The target is an EthD domain-containing protein from Eurotiales, possibly a single domain of it: MPPSTRLKNILFIASFLTFNITVPTLNSKMTLIRVVVFTYRKSGLTLEEFKSYSEQHGHLLKRLASDVFPISHRRSYIAREEKGSDADATETTARNPTTPAKLFLGQQSDFDFDAYTELTFASQEAVQAYVAKTSQPDIAATIAADEEKFLDRPKTGIVFLGDVTEVNNA

The starting design is a 78-residue helical minibinder: MSEQERLFAEQRARLKEDARALAEEIARRRRAGDDDDEAEAMLAYKVRKLRFLMSLFLPGDPEAARLLERLTRLMRAR

A model of the two together, with the target as the first chain:
């Protein structure tokens, strides 16, 4: 098995964990670990095709990870228009020249990803178990082959969330 | 040995092997004088990933530290 293939698969998952080294070292308090993955559709795919592949990929990850799958795996898609050749070049990007985000404020280039996925883990050990399981050679190869169908894999971004706070209307 | 202990041990071994292979890849590119910005960005990404994974699975491991130090030096030699 070529090392570069394993490294690429590890890059997708393990890029998650770059921030993790600074995760709280507080005493044994149960702190959930949350990670966000930003994914970009492969060139030539429609928005519908990307969504379909992404949903199948989520189910594949659940099957392959089995008992070490995260508590939650929640994907949200950027809402986009399909303007075709009518798109205004000043209101699009090179990555999304005909499919601008439904942007209320900000720059289109800040929203070139097509989806983000929130992963929630019970602990750092749970993250390690997931990464170790999905890095086994045959499992990693299966995941990579599926990703090649729909992801621009080098563009994938992964970041750990820090503290999560919330104000409810309740 | 438990399944999880086995998986973690395998992951630690793979990380060291991958780090050695990446170091050799970077060293080859430096000797060849390759200067491709896209390739360089991919190498940097791979090094960041290995650094993180080794901190997760191999905290305090002297060999991991040496491998990471070598990777850092090789990347800076561009």
């Amino acid at each position: 098995m070529p090392p570069s293939t394993r490294l690429k698969n590890i890059l997708f998952i393990a890029s998650f964990l770059t921030f993790n080294i600074t995760v709280p070292t507080l005493n044994s308090k149960m702190t959930l670990i949350r990670v966000v993955v930003f994914t970009y559709r492969k060139s030539g795919l429609t928005l519908e095709e990307f969504k379909s592949y992404s949903e199948q990929h989520g189910h594949l990850l659940k099957r392959l990870a089995s008992d070490v799958f995260p508590i939650s795996h929640r994907r949200s898609y950027i809402a986009r228009e399909e303007k075709g050749s009518d798109a205004d070049a000043t209101e699009t990007t090179a990555r999304n020249p005909t499919t601008p985000a439904k942007l209320f404020l900000g720059q289109q280039s800040d929203f070139d990803f097509d989806a983000y996925t929130e992963l929630t883990f019970a602990s750092q050990e749970a993250v390690q178990a997931y990464v170790a399981k999905t890095s086994q050679p045959d499992i990693a190869a299966t995941i990579a082959a599926d990703e090649e169908k729909f992801l621009d894999r080098p563009k994938t971004g992964i970041v750990f969330l820090g503290d999560v706070t919330e104000v409810n209307n309740a | 040995m438990s399944e999880q202990e086995r998986l973690f041990a395998e992951q630690r071994a793979r990380l060291k092997e991958d780090a050695r292979a990446l170091a050799e890849e970077i060293a080859r590119r430096r000797r060849a004088g390759d200067d491709d910005d896209e390739a360089e960005a991919m190498l940097a990404y791979k090094v960041r990933k290995l650094r993180f994974l080794m901190s997760l699975f191999l905290p305090g491991d002297p060999e991991a530290a040496r491998l990471l130090e070598r990777l850092t030096r090789l990347m800076r030699a561009r």

The binder's first two helices initially rest against a target helix bearing E125, Q128, A129, V131 and A132. They also reach the target's P154 and its N-terminal stretch, including R6, L7 and I10. All structures and outcomes here come from computation, with candidates judged by a predicted interface score and no affinity measured.

## Candidate 1

Swapping A to T at position 21 and L to M at position 50 is predicted to be neutral. Position 21 has no consistent partner before or after. The binder shifts and M50 gives up the leucine's contact with target L7, which suggests that this contact is dispensable. The starting design stays.

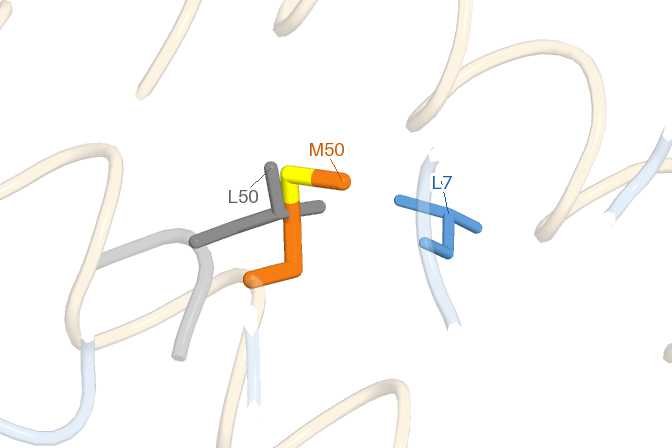
L to M at position 50 beside target L7, with the old side chain gray, the new one orange and target residues blue. Throughout, dashed lines are the polar contacts of just the one model drawn; only those that persist from model to model count as bonds in the text.

## Candidate 2

Q to M at position 4 with D to N at position 18 leaves the score essentially level, and neither swap is kept. Position 4 trades a hydrogen bond to target E125 for packing against A129, while the uncharged N18 loses the salt bridge to target R6. Either these polar links contribute little or the new packing offsets their loss.

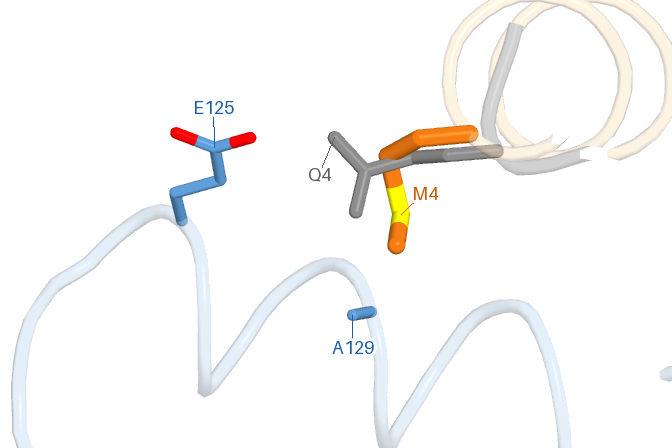
Q to M at position 4, with target E125 and A129.

## Candidate 3

Together, Y to M at position 45, L to N at position 50 and L to P at position 56 are predicted to destabilize the complex severely. The binder can no longer be placed reliably. Its L56 had touched target L17, Q124 and Q128, with a backbone hydrogen bond to Q128. Proline may distort helix 2 here, although the other swaps could share the blame.

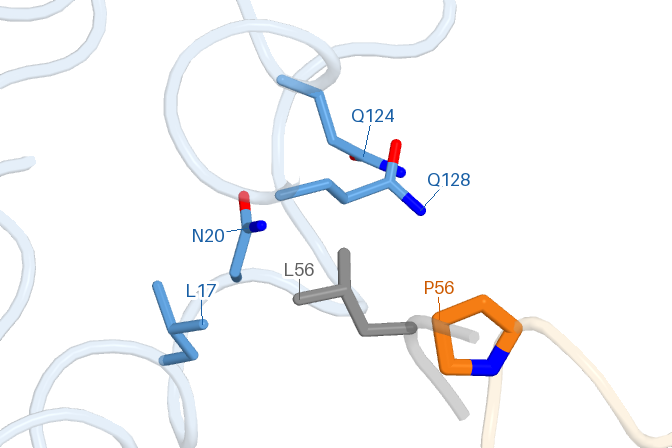
L to P at position 56, overlaid on the earlier pose, with target L17, N20, Q124 and Q128.

## Candidate 4

With Q to H at position 11, R to L at position 14 and L to Q at position 53, this candidate is far superior by the score and becomes the best design so far. The binder repositions, and H11 preserves the contact with target A132. Position 14 leaves target R6 for P137, position 53 moves from target I10 to V131, and binder Q4 loses its hydrogen bond to target E125.

Replacing two neighboring positive charges with a nonpolar contact between leucine and proline plausibly helps, but no single swap can be credited.

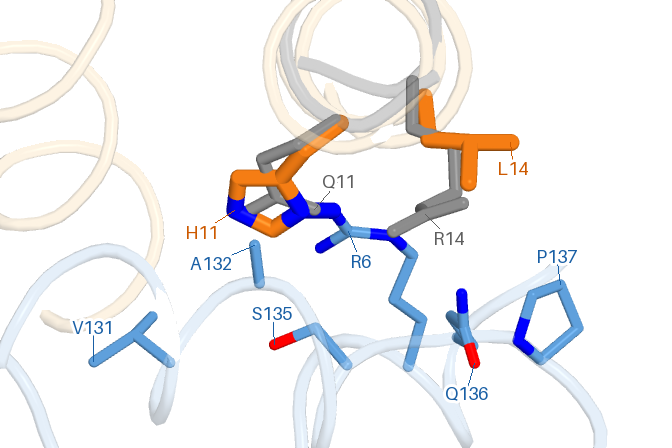
R to L at position 14 and Q to H at position 11, with target residues including R6, A132 and P137.

## Candidate 5

D to I at position 18 and Y to L at position 45 are predicted to weaken binding and are dropped. In an altered pose, I18 meets target I10, A14 and L17, and binder E17 forms a salt bridge with target R6. However, L45 lacks the tyrosine's packing against target R153 and P154, and binder M42 and R48 also let go of P154. The added N-terminal contacts apparently cannot make up for that patch.

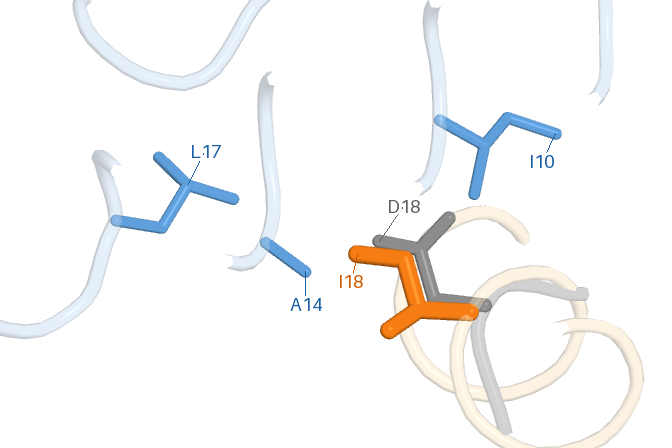
D to I at position 18, with the old binder overlaid on the new pose near target I10, A14 and L17.

## Candidate 6

Combining L to R at position 14, D to N at position 18 and Q to L at position 53 is predicted to be strongly deleterious. R14 still meets target P137 and N18 reaches target L7, but L53 only grazes target V131. As the binder moves, its Y45 leaves target R153 and its R48 loses a hydrogen bond to the backbone of target P154. Two of these swaps undo parts of candidate 4, suggesting that L14, Q53 or both matter.

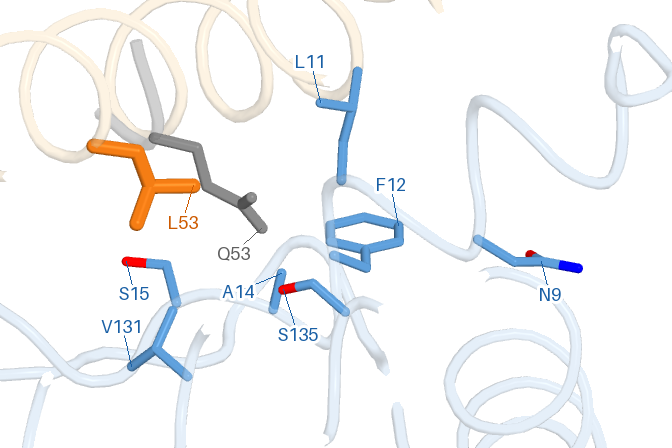
Q to L at position 53, with target residues including L11, F12, V131 and S135.

## Candidate 7

F to Y at position 8 plus K to N at position 49 is far inferior by the score to the best design so far. Y8 still lies against target Q128 and A132, but hydrogen-bonds to the backbone of A129 in place of packing on it. The pose changes, and N49 meets target I10, whereas K49 sat near the like-charged target R153. Both changes look reasonable, so the contacts do not explain the large loss.

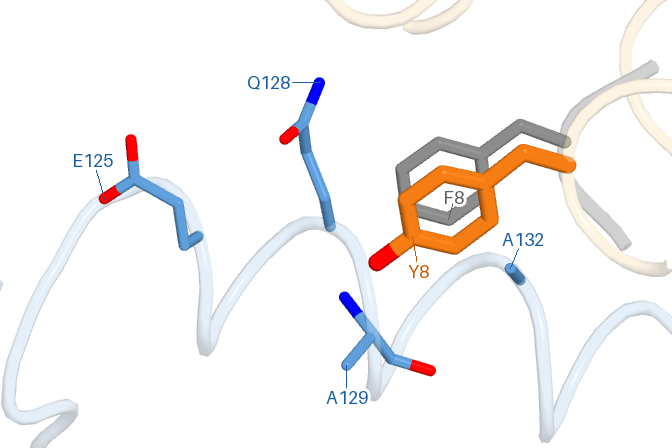
F to Y at position 8, with target E125, Q128, A129 and A132.

## Candidate 8

The swaps F to D at position 8, H to L at position 11 and Q to M at position 53 are predicted to weaken binding greatly. No dependable bound arrangement emerges. The replaced residues had covered target Q128, A129, V131 and A132. A short, charged aspartate seems a poor substitute for a phenyl ring on this largely nonpolar surface, though its effect is not isolated.

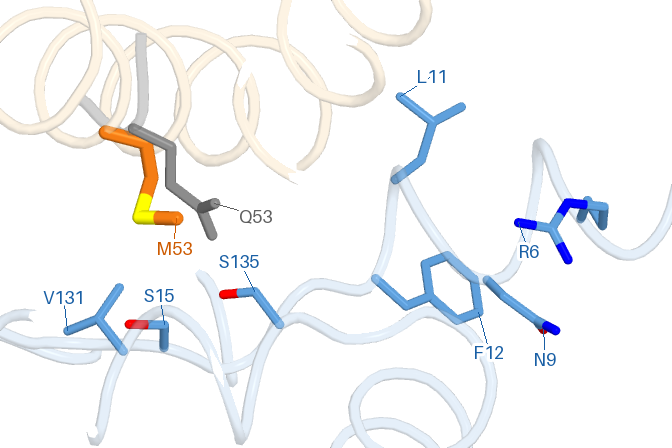
Q to M at position 53, with target residues including F12, V131 and S135.

## Candidate 9

A to V at position 13 and D to E at position 37 are predicted to stabilize the complex, and both join the swaps of candidate 4 in the best design so far. Neither position consistently touches the target, before or after. The pose changes, but direct contacts offer no explanation for the gain.

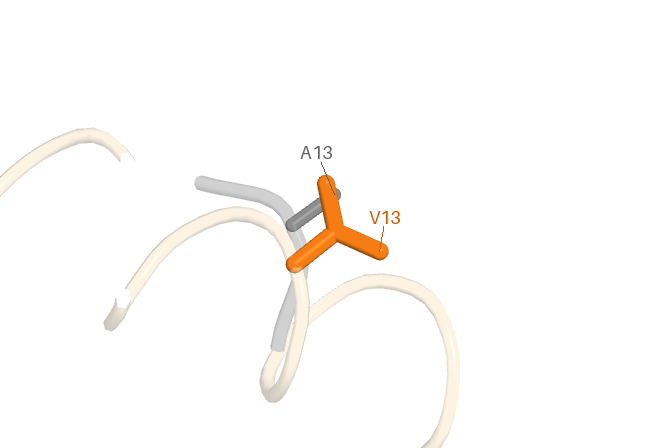
A to V at position 13, with no target residue near enough to draw.

## Candidate 10

Changing Y to E at position 45, S to Y at position 55 and L to S at position 56 is predicted to be highly deleterious. The binder's placement becomes uncertain. Y45 had rested on target R153, P154 and T156, and L56 on target Q124 and Q128, while S55 had no regular partner. Losing large packing side chains on separate patches is a likely cause.

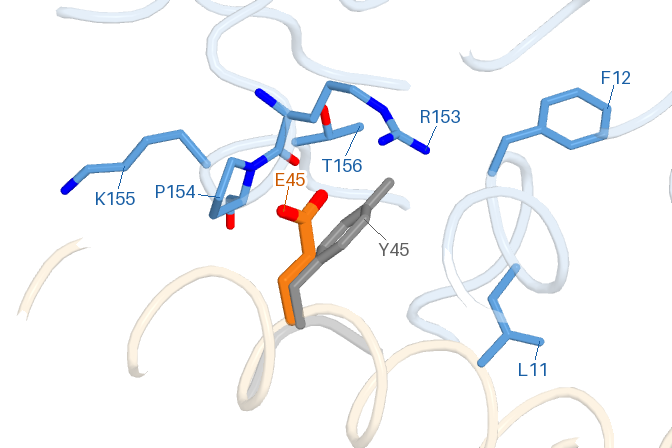
Y to E at position 45, overlaid on the earlier pose, with target residues including R153, P154 and T156.

## Candidate 11

A to V at position 41, K to R at position 46 and Q to S at position 53 give a design that is inferior by the score. In the shifted complex, V41 only brushes target P154, where alanine had packed, and R46 just skims target L7. S53 loses target V131. Serine may be too short for its site, or valine too bulky for its own.

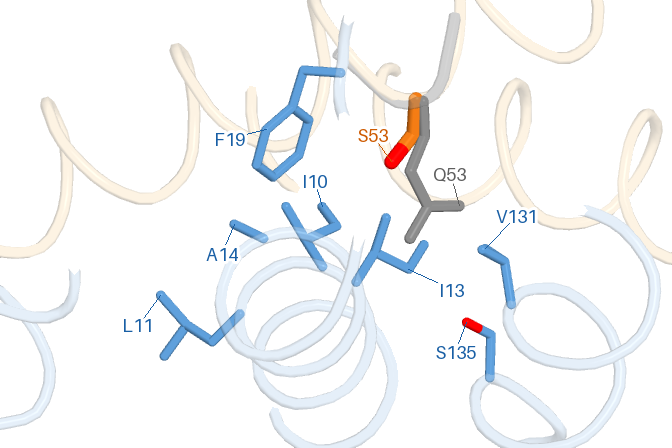
Q to S at position 53, with target residues including I10, V131 and S135.

## Candidate 12

Q to I at position 4 with D to N at position 18 is predicted to strengthen binding, making this the best design so far. I4 packs against target E125, which Q4 had been touching only lightly. The binder adjusts, with position 18 losing a marginal contact with target P3 and binder L7 leaving target Q136. Closer packing by isoleucine may explain the gain. Candidate 2 also carried N18, but on a different background, so it cannot separate the two swaps.

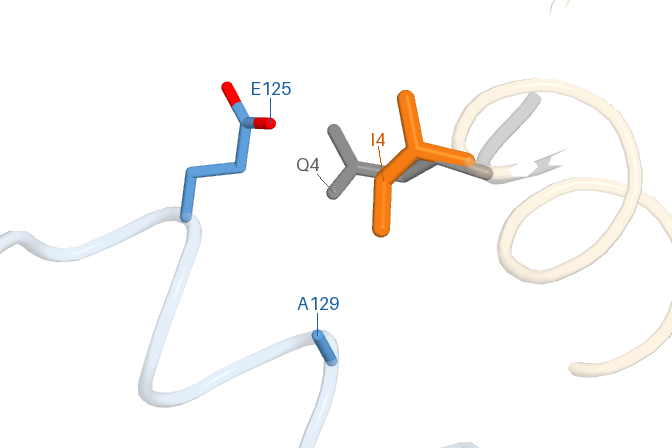
Q to I at position 4, with target E125 and A129.

## Candidate 13

For R to A at position 28 and T to D at position 72, the predicted effect is neutral, and neither is retained. These positions, on helices 1 and 3, make no lasting contact with the target in either form, which fits the result.

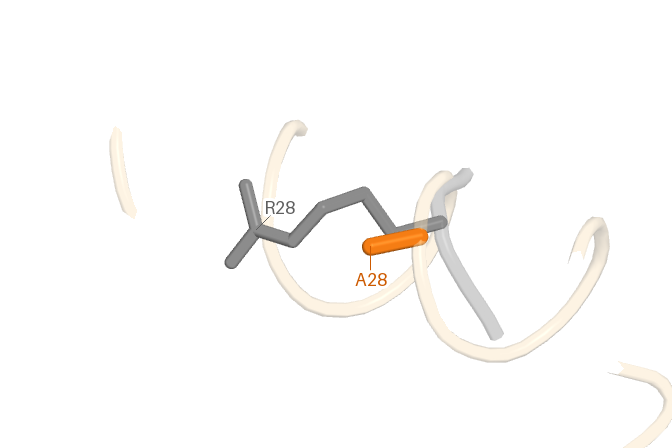
R to A at position 28, with no target residue near enough to draw.

## Candidate 14

A to E at position 41 and Y to D at position 45 are predicted to destabilize the complex sharply. No credible pose remains. Both original side chains had packed against target P154, and Y45 also against target R153. Acidic residues might seem suited to a nearby arginine, but this patch appears to need nonpolar cover for the proline ring.

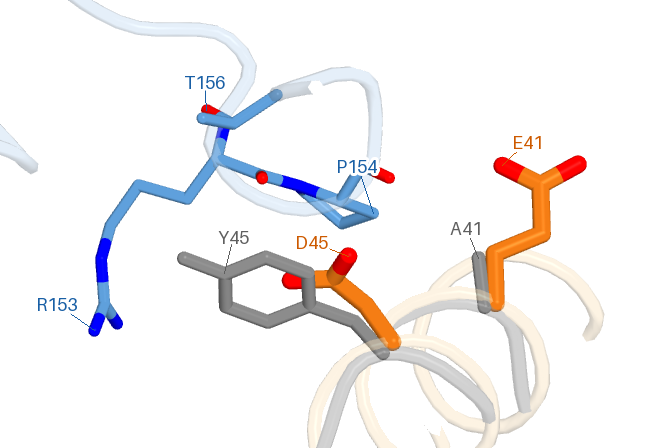
Y to D at position 45 and A to E at position 41, overlaid on the earlier pose, with target R153, P154 and T156.

## Candidate 15

F to K at position 8 with H to F at position 11 is inferior by the score to the best design so far. K8 packs against and hydrogen-bonds to target Q128, but forfeits the ring's contacts with E125, A129 and A132. F11 moves from target A132 to V131 and S135. Binder L7 likewise leaves A132 for target K133 and Q136, and binder Q53 loses V131. Uncovering A132 may cost more than the new contacts return.

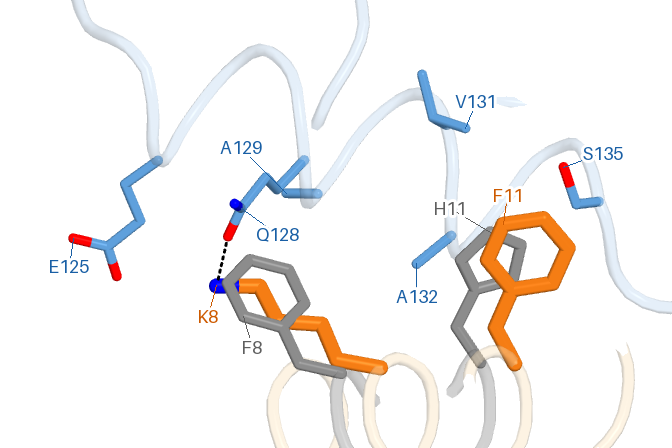
F to K at position 8 and H to F at position 11, with target residues including Q128, V131, A132 and S135.

## The final design

Candidate 12 is the best overall and is far superior to the start by the score: MSEIERLFAEHRVLLKENARALAEEIARRRRAGDDDEEAEAMLAYKVRKLRFQMSLFLPGDPEAARLLERLTRLMRAR

It carries the new residues I4, H11, V13, L14, N18, E37 and Q53, and its interface is predicted with confidence.

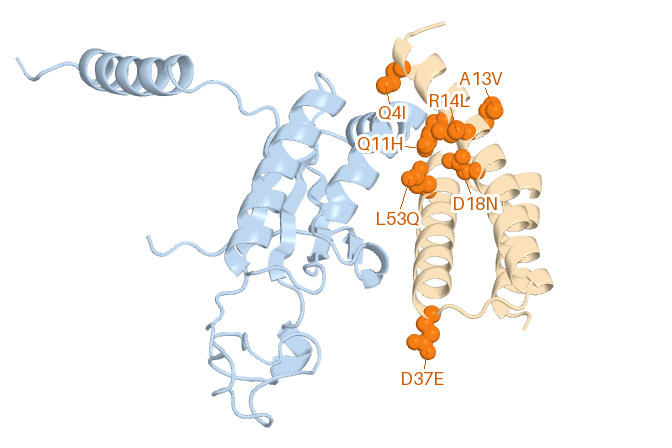
The final complex, with the target pale blue, the binder pale orange and the side chains that differ from the start as orange spheres.

The predictions favor a binder that covers both the target helix around Q128 to A132 and the patch at target P154. At the helix, they favor hydrophobic binder residues I4, L7, F8, L56 and F57, with H11 on target A132, Q53 reaching target V131 and a nonpolar L14 against nearby target P137. At P154, they favor the binder's small A41, nonpolar M42 and aromatic Y45, while F52 rests on target F160.

Because swaps always come in groups, each preference is an inference. The predictions disfavor designs with polar or charged groups at binder position 8, acidic residues facing target P154, a replacement for Y45 or Q53, or proline or serine at position 56. They also give no reason to pursue the target's N-terminal stretch at the expense of the two main patches.